A nanobody against a DUF4160 domain-containing protein

The surface covered by this nanobody is a mostly helical patch of a DUF4160 domain-containing protein from Cyanobacteriota, where hydrophobic side chains lie among acidic ones. All structures and binding effects described here were inferred by computation, not measured.

Target: MVKVAAFSVAGLTLSFRSRDHPPPHFHVHKLGWWEIRVFIDATVAENKLSYAYKFPKSLPRNFRGLTSDEERLLLIRVLEYREILLAEWMQKVCPSEDVQ

Starting nanobody: QVQLVESGGGLVQPGGRLRLSCAASGFTSPPPLMQWYRQSPGTERELVAAIYLPIGKTDYGDSVKGRFTISRDNAKTTVYLEMNSLKPEDTATYYCSAIKSLRRYWGRGTQVTVSS

Structure prediction before any mutation:
């Protein structure tokens, strides 16, 4: 796991995972609460945070997901830093892809 | 037509300094990531340094930390590699690279030779 360089959010860990699959995404982890994948291009295209929870085999009791504030903040950051996030995905997830 | 052009390579003695430049042209806006790679014959290309634009965050390969510095000219899409305390192990072809819109671009390289 490699930290996201584009931005940070207090209380959240943002990372790329090597060898993840398209479409371009990063992970957001709120320790002890939840983890999501955030889809960069889909978020921009929809102007709405596009994400999926990473659930273990069973959900924790009394599961609580993203708050509206967290969702809005992540949306704003993805819209703002789209180009950097895509470049980080290329570098940190698929470092051997070349365009000639 | 995107073009990355490296310059500043040459022959230098161990302990010496060089400054490499990479001029980027043909981009409609500055690439969010620009990098230096290097390659010696018979080896794979290795990342030397990276700079994320416009935020300015940098990253370095372990073998060059503390000796090399990547920087940029904000007036144009030119990136530099300041190379200090050069060692024979730094001998390689140095390549500029840029990532924009999920595409990676390469320059043709500039040779750096560190020898007595």
């Amino acid at each position: 796991m490699v930290k996201v360089a584009a931005f940070s959010v207090a209380g959240l860990t943002l990372s790329f995972r090597s060898r993840d699959h398209p479409p371009p995404h990063f992970h957001v982890h709120k320790l002890g609460w939840w983890e999501i994948r955030v889809f960069i291009d889909a978020t921009v295209a929809e102007n709405k945070l596009s994400y999926a929870y990473k659930f273990p085999k069973s959900l924790p009791r009394n599961f609580r997901g993203l708050t509206s504030d967290e969702e809005r903040l992540l949306l704003i950051r993805v819209l703002e830093y789209r180009e950097i996030l895509l470049a980080e995905w290329m570098q940190k997830v698929c470092p051997s892809e070349d365009v000639q | 037509q995107v073009q990355l052009v490296e310059s500043g390579g040459g022959l230098v003695q161990p302990g010496g300094r060089l400054r490499l430049s990479c001029a980027a042209s043909g981009f409609t806006s500055p690439p969010p990531l620009m990098q230096w790679y290097r390659q010696s014959p018979g080896t794979e290309r290795e990342l030397v340094a990276a700079i994320y634009l416009p935020i300015g965050k940098t990253d370095y390969g372990d073998s060059v930390k503390g000796r090399f510095t990547i920087s940029r000219d904000n007036a144009k899409t030119t990136v530099y590699l300041e190379m200090n305390s050069l060692k024979p192990e730094d001998t390689a072809t140095y390549y500029c690279s840029a990532i924009k819109s999920l595409r990676r671009y390469w320059g043709r390289g500039t040779q750096v030779t560190v020898s007595s």

Numbering is sequential along each chain, not by an antibody scheme. Initially, all three binder CDRs met the target helix carrying Ile84, Ala87, Met90 and Gln91. Each new design was made from, and compared with, the best so far, called the working design.

1. The first design combined Gln35Leu, Leu53Pro, Ile99Leu and Arg104Leu, and ranked far worse than the start. No reliable pose emerged. Binder Gln35 and Arg104 had both hydrogen-bonded to target Gln91, which leucine side chains cannot do, so lost polar pairing is a plausible cause.

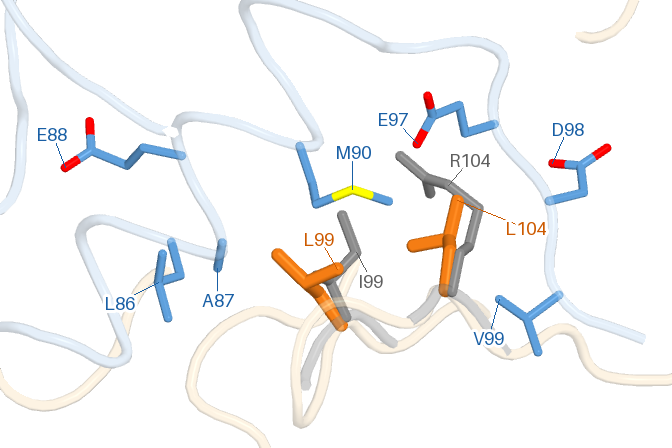
Ile99Leu and Arg104Leu overlaid on the earlier pose near target Ala87, Met90 and Glu97, with old side chains gray, new ones orange and target residues blue. In every panel, a dashed line is a polar contact in that particular model; the text follows the consensus of the predictions, so the two can differ.

2. With Pro54Glu in CDR2 and Ser101Glu in CDR3, the modelled interface improved. Position 101, previously without a stable partner, formed a salt bridge to target Arg82, though near the like-charged Glu83. Glu54 only grazed target Ile84, where proline had packed, while binder Tyr52 picked up that contact. This became the working design.

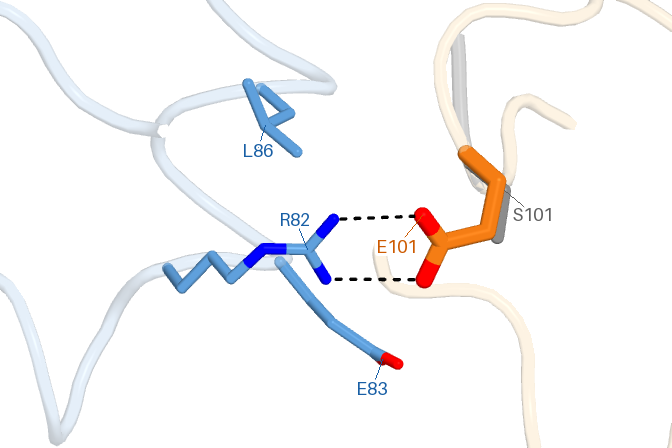
Ser101Glu beside target Arg82, Glu83 and Leu86.

3. Gln35Arg, Leu53Pro, Gly56Asn and the reversion Glu101Ser together scored above design 2, and all were carried forward. In CDR1, Arg35 kept the hydrogen bond to target Gln91 and added a salt bridge to Glu97, perhaps offsetting the lost bridge to Arg82. Binder Arg104 switched its hydrogen bond from Gln91 to the Met90 backbone. Positions 53 and 56 made no lasting contact.

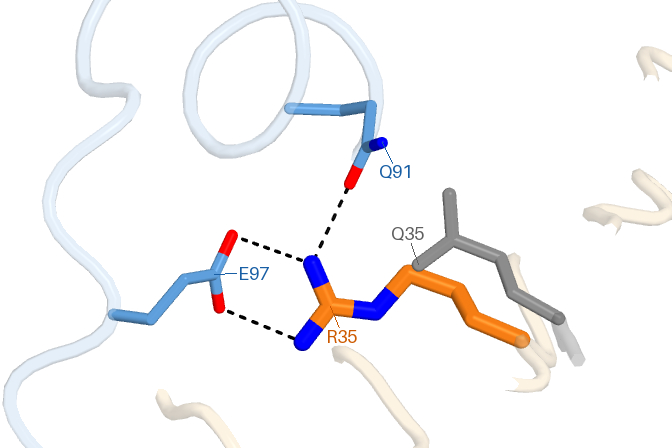
Gln35Arg with target Gln91 and Glu97.

4. Glu54Val with Leu102Asn made the modelled interface deteriorate sharply. Leu102 in CDR3 had rested against target Pro24, Leu86 and Met90, whereas polar asparagine only brushed the last two. Val54 packed against target Ile84, which evidently did not rescue the design.

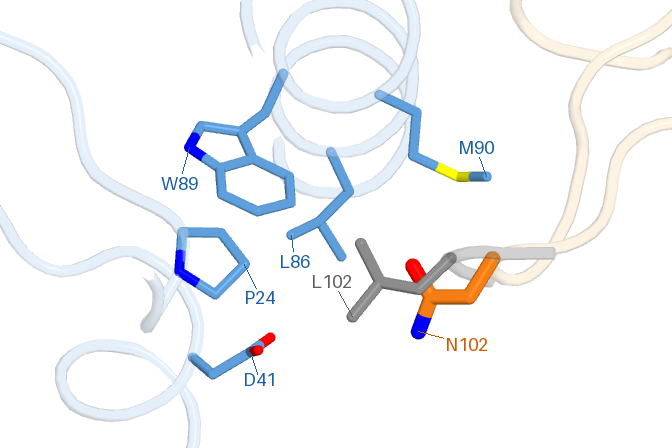
Leu102Asn among target Pro24, Leu86 and Met90.

5. Pairing Tyr52Asn with Ile99Val gave a design that ranked far worse. It could not be placed with confidence. Tyr52 had lain against target Glu88, and Ile99 against Ala87, Met90 and Gln91. Both replacements were smaller, and this design could not separate their effects.

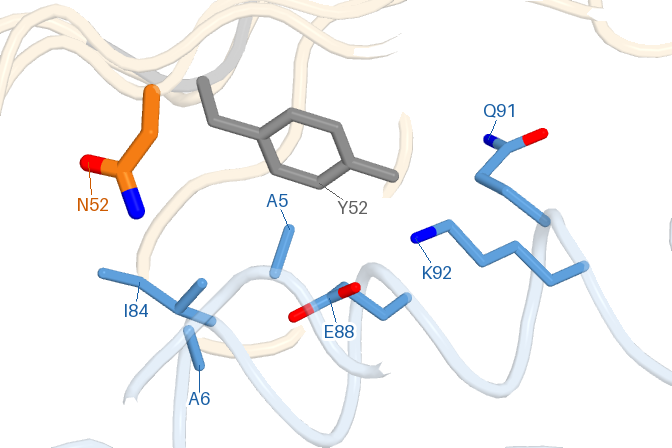
Tyr52Asn near target Ile84, Glu88 and Gln91.

6. Ser101Thr plus Arg104Leu scored far below the working design. Arg104 had hydrogen-bonded to the target backbone at Met90, Cys94 and Ser96 and formed a salt bridge with Glu97; leucine kept only packing against Glu97. Since position 101 had no stable contact either way, losing the arginine's charge and hydrogen-bond donors is the likelier cause.

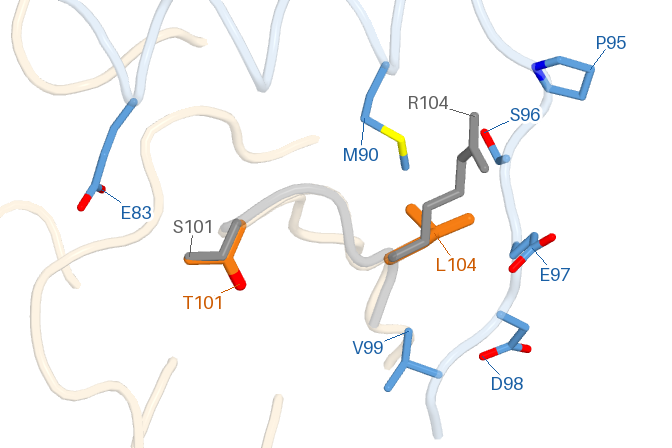
Arg104Leu and Ser101Thr with target Glu83, Met90 and Glu97.

7. Two CDR1 replacements, Pro32Tyr and Leu33Ile, ranked far worse and left the binding mode uncertain. Pro32 had sat against target Glu83, Ile84 and Ala87, and Leu33 against Ala87 and Gln91. A bulky ring or a beta-branched side chain may fit poorly so close to the helix.

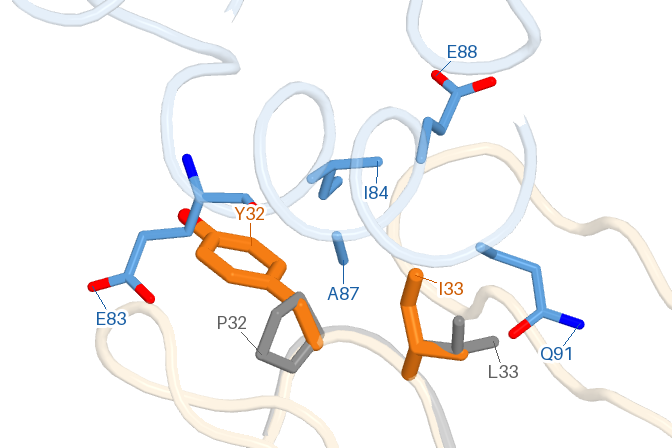
Pro32Tyr and Leu33Ile overlaid on the earlier pose near target Ile84, Ala87 and Gln91.

8. After Pro30Ser, Arg35Gln, Ile99Ala and Lys100Ser, the modelled interface deteriorated greatly, with no dependable pose. The replacements removed the charges that had paired Arg35 with target Glu97 and Lys100 with target Glu83, along with most of the side chain at 99. Any of these losses could have mattered.

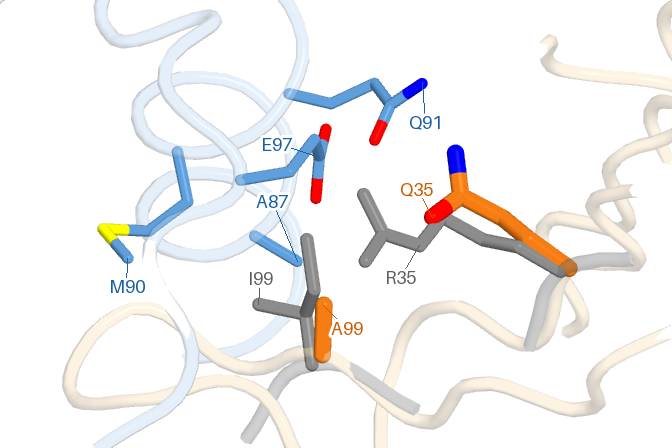
Ile99Ala and Arg35Gln overlaid on the earlier pose near target Met90, Gln91 and Glu97.

9. Ile55Leu with Leu102Tyr ranked about level with the working design and was not kept. Tyrosine preserved the packing against target Pro24, Leu86 and Met90 and added a hydrogen bond to Asp41. Leu55 reached target Ala6 as well as Ala5 and Ile84. The extra contacts brought no clear predicted gain.

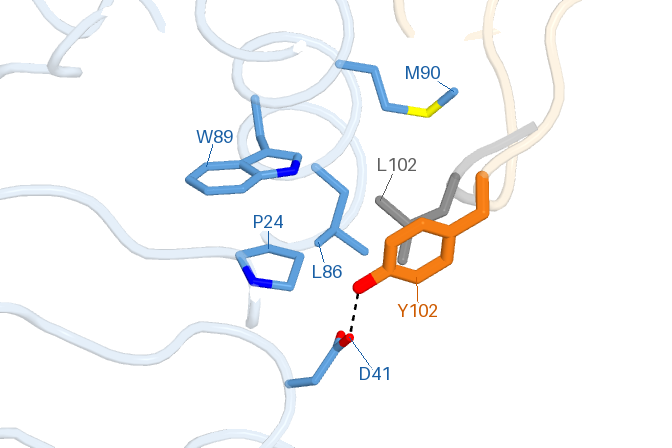
Leu102Tyr with target Pro24, Asp41, Leu86 and Met90.

10. The design carrying Arg35Met and Leu102Thr scored far below the working design. Methionine lay against target Gln91 but gave up the hydrogen bond and the Glu97 salt bridge. The short threonine kept only a glancing contact with target Met90, so both charge pairing and hydrophobic packing were reduced.

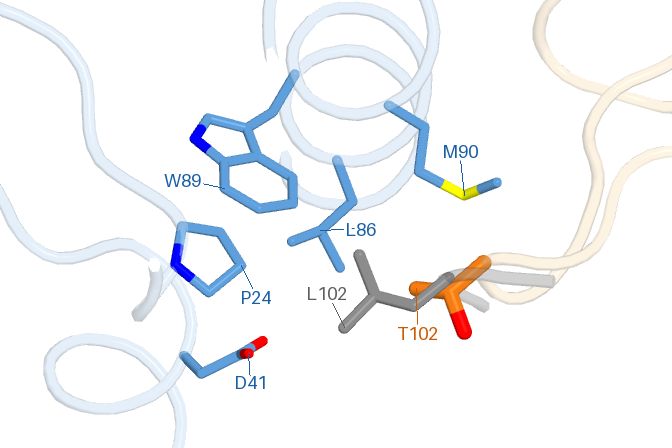
Leu102Thr facing target Pro24, Leu86 and Met90.

11. Tyr52Arg and Ile99Tyr together ranked far worse, yielding no trustworthy complex. Arginine might seem a good partner for target Glu88, where Tyr52 had packed. However, the aromatic ring may have mattered more, or tyrosine at 99 may have crowded target Ala87, Met90 and Gln91.

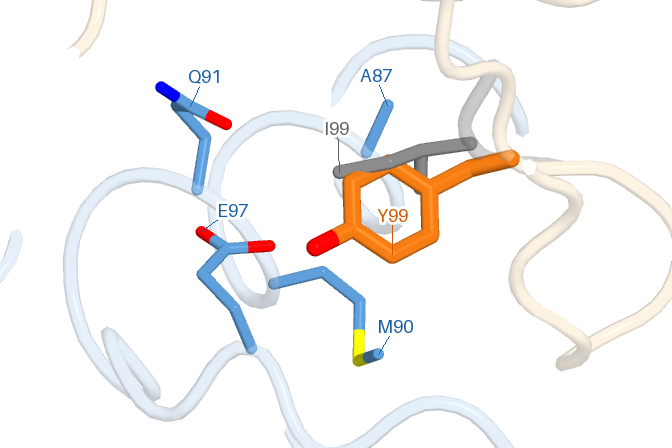
Ile99Tyr overlaid on the earlier pose near target Ala87, Met90 and Gln91.

12. With Pro32Ile and Arg104Phe, the modelled interface deteriorated severely, and the pose was unresolved. Phenylalanine could not supply arginine's backbone hydrogen bonds or its salt bridge to target Glu97, and losing proline may have reshaped CDR1 where it met the helix.

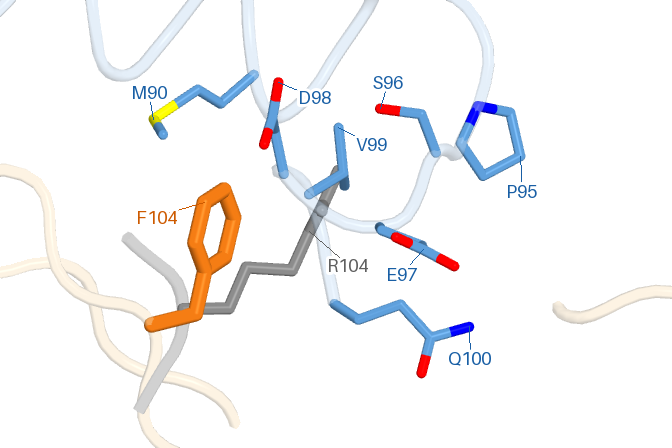
Arg104Phe near target Met90, Ser96 and Glu97.

13. Tyr52Trp plus Arg103Trp scored below the working design. Trp52 spread from target Glu88 onto Ile84, Ala87 and Gln91, while binder Leu33 lost its contact with Ala87. Position 103 still only skimmed target Met90. The larger ring may have gained its contacts at a neighbour's expense.

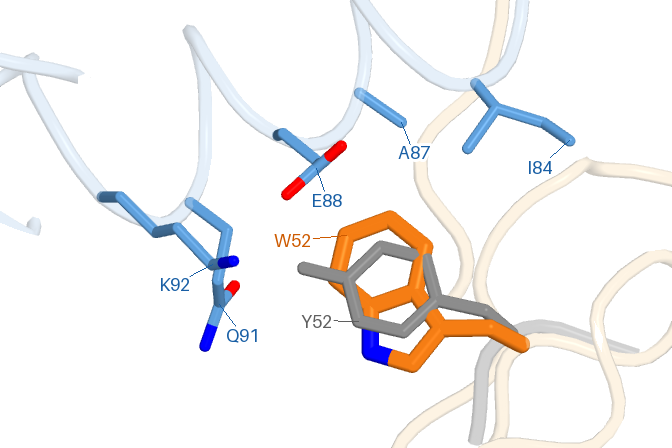
Tyr52Trp with target Ile84, Ala87, Glu88 and Gln91.

14. Combining Tyr52Glu, Ile99Pro, Arg103Trp and Arg104Trp produced a design that ranked far worse and had no convincing placement. Likely liabilities included an acid where Tyr52 had met target Glu88, a backbone constraint at 99, and the loss of Arg104's polar contacts.

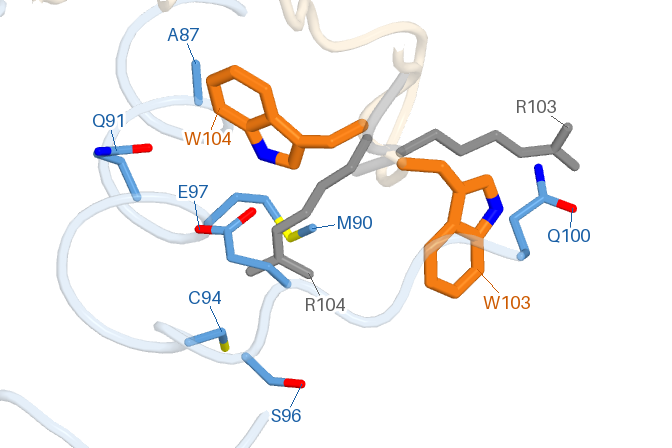
Arg104Trp and Arg103Trp overlaid on the earlier pose near target Met90, Cys94 and Glu97.

15. Pro32Leu, Glu54Thr, Ser101Gly and Arg104Tyr scored far below the working design, with no reliable pose. Positions 54 and 101 had made little or no contact, so suspicion falls mainly on losing Pro32 from the helix and Arg104 from target Glu97 and the nearby backbone.

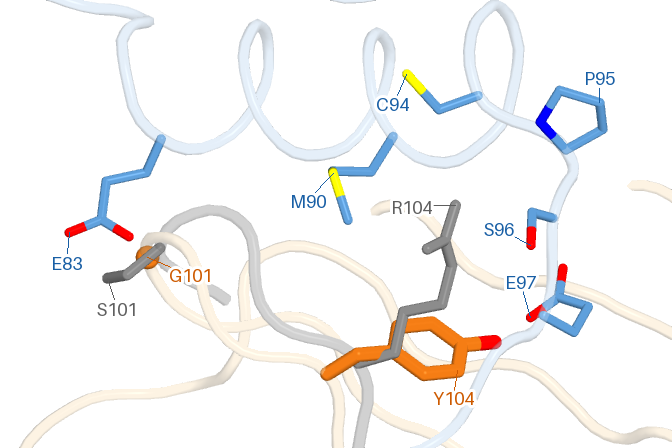
Arg104Tyr and Ser101Gly overlaid on the earlier pose near target Glu83, Met90 and Glu97.

16. Lys57Glu in CDR2 and Ile99Val in CDR3 improved the modelled interface, giving a new working design. Valine kept target Ala87 and Met90 but released Gln91, while position 57 still hardly reached Ala5. Binder Arg35 gained a salt bridge and framework Tyr37 a hydrogen bond, both to target Asp98, although Lys100 lost its bridge to target Glu83. Valine's acceptability here suggests that Tyr52Asn was the problem in design 5.

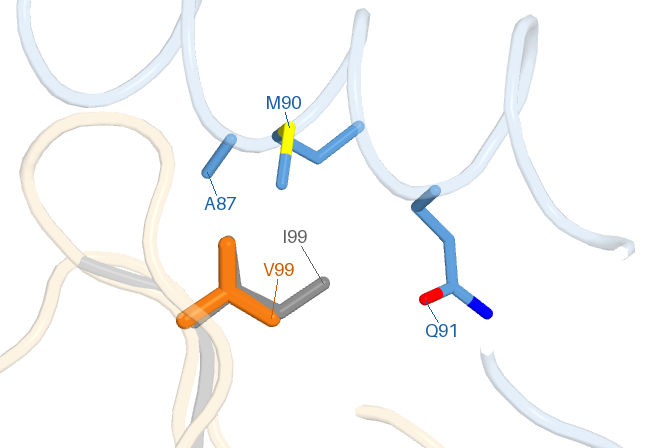
Ile99Val beside target Ala87, Met90 and Gln91.

17. Glu54Arg with Glu57Met ranked far worse than design 16. Where the glutamates had scarcely touched the target, Arg54 packed against its Tyr81 and Ile84, and Met57 against its Ala5. These added contacts do not explain the drop.

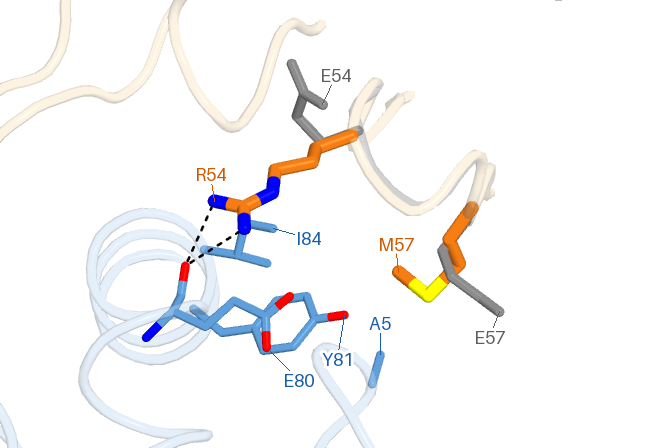
Glu54Arg and Glu57Met with target Ala5, Tyr81 and Ile84.

18. The reversions Glu54Pro and Glu57Lys scored far below the working design. Pro54 regained its packing against target Ile84, and Lys100 its bridge to target Glu83, but binder Arg35 and Arg104 both lost salt bridges to Asp98. One or both glutamates may therefore act indirectly, perhaps through the binder's orientation.

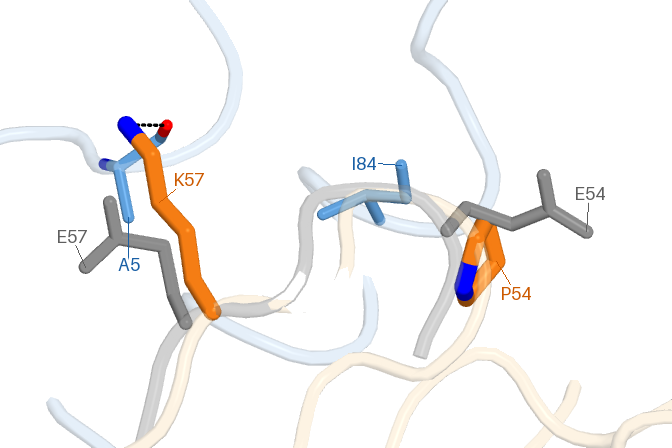
Glu54Pro and Glu57Lys near target Ala5 and Ile84.

19. With Leu33Val, Arg35His, Lys100Arg and Ser101Arg, the modelled interface deteriorated greatly, and no pose was credible. Valine may have fallen short of target Ala87 and Gln91, while the shorter, usually neutral histidine would be a poor substitute for Arg35 opposite target Asp98. Positions 100 and 101 had only grazed target Glu83.

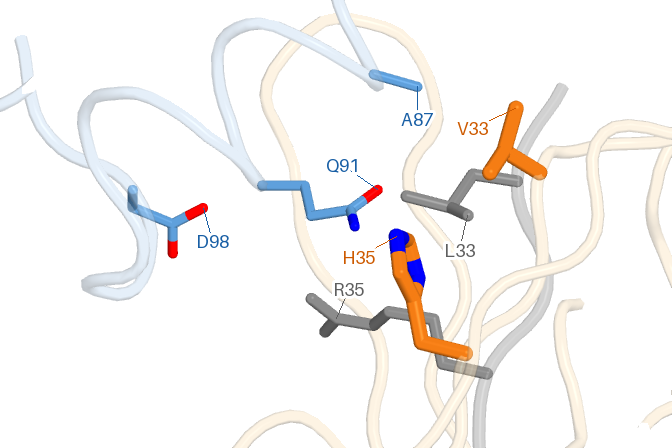
Leu33Val and Arg35His with target Ala87, Gln91 and Asp98.

Design 16 was the best overall, ranking far better than the start with a confidently predicted interface. It carried Gln35Arg, Leu53Pro, Pro54Glu, Gly56Asn, Lys57Glu and Ile99Val.

Final nanobody: QVQLVESGGGLVQPGGRLRLSCAASGFTSPPPLMRWYRQSPGTERELVAAIYPEINETDYGDSVKGRFTISRDNAKTTVYLEMNSLKPEDTATYYCSAVKSLRRYWGRGTQVTVSS

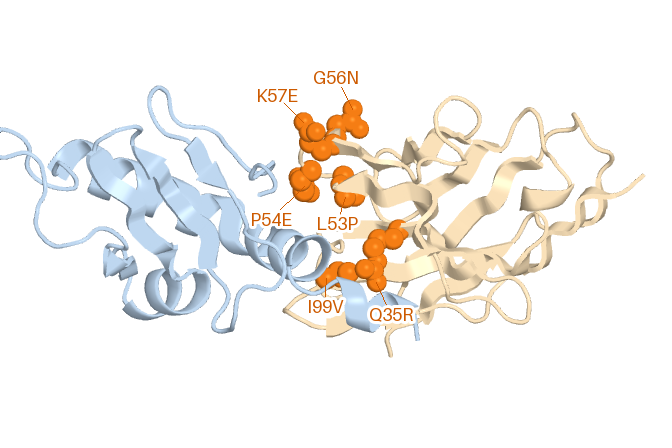
The whole final complex, with the target pale blue, the binder pale orange and side chains that differ from the start as orange spheres.

Because replacements always came in groups, preferences at single positions remain inferences. Along the target helix, the predictions favor close packing by binder Pro32, Leu33 and Tyr52, with valine or isoleucine at 99. They also favor an aliphatic residue at 55 and a large side chain at 102, leucine or tyrosine, to cover target Pro24, Leu86 and Met90. Toward the acidic Glu97 and Asp98, they favor binder arginines at 35 and 104, which combine salt bridges with hydrogen bonds to Gln91 and the target backbone, supported by framework Tyr37. Glutamates at 54 and 57 were favored as a pair despite minimal contact. The predictions argue against replacing either arginine with an uncharged residue, putting a small polar residue at 102, or adding bulk at 32, 52 or 99.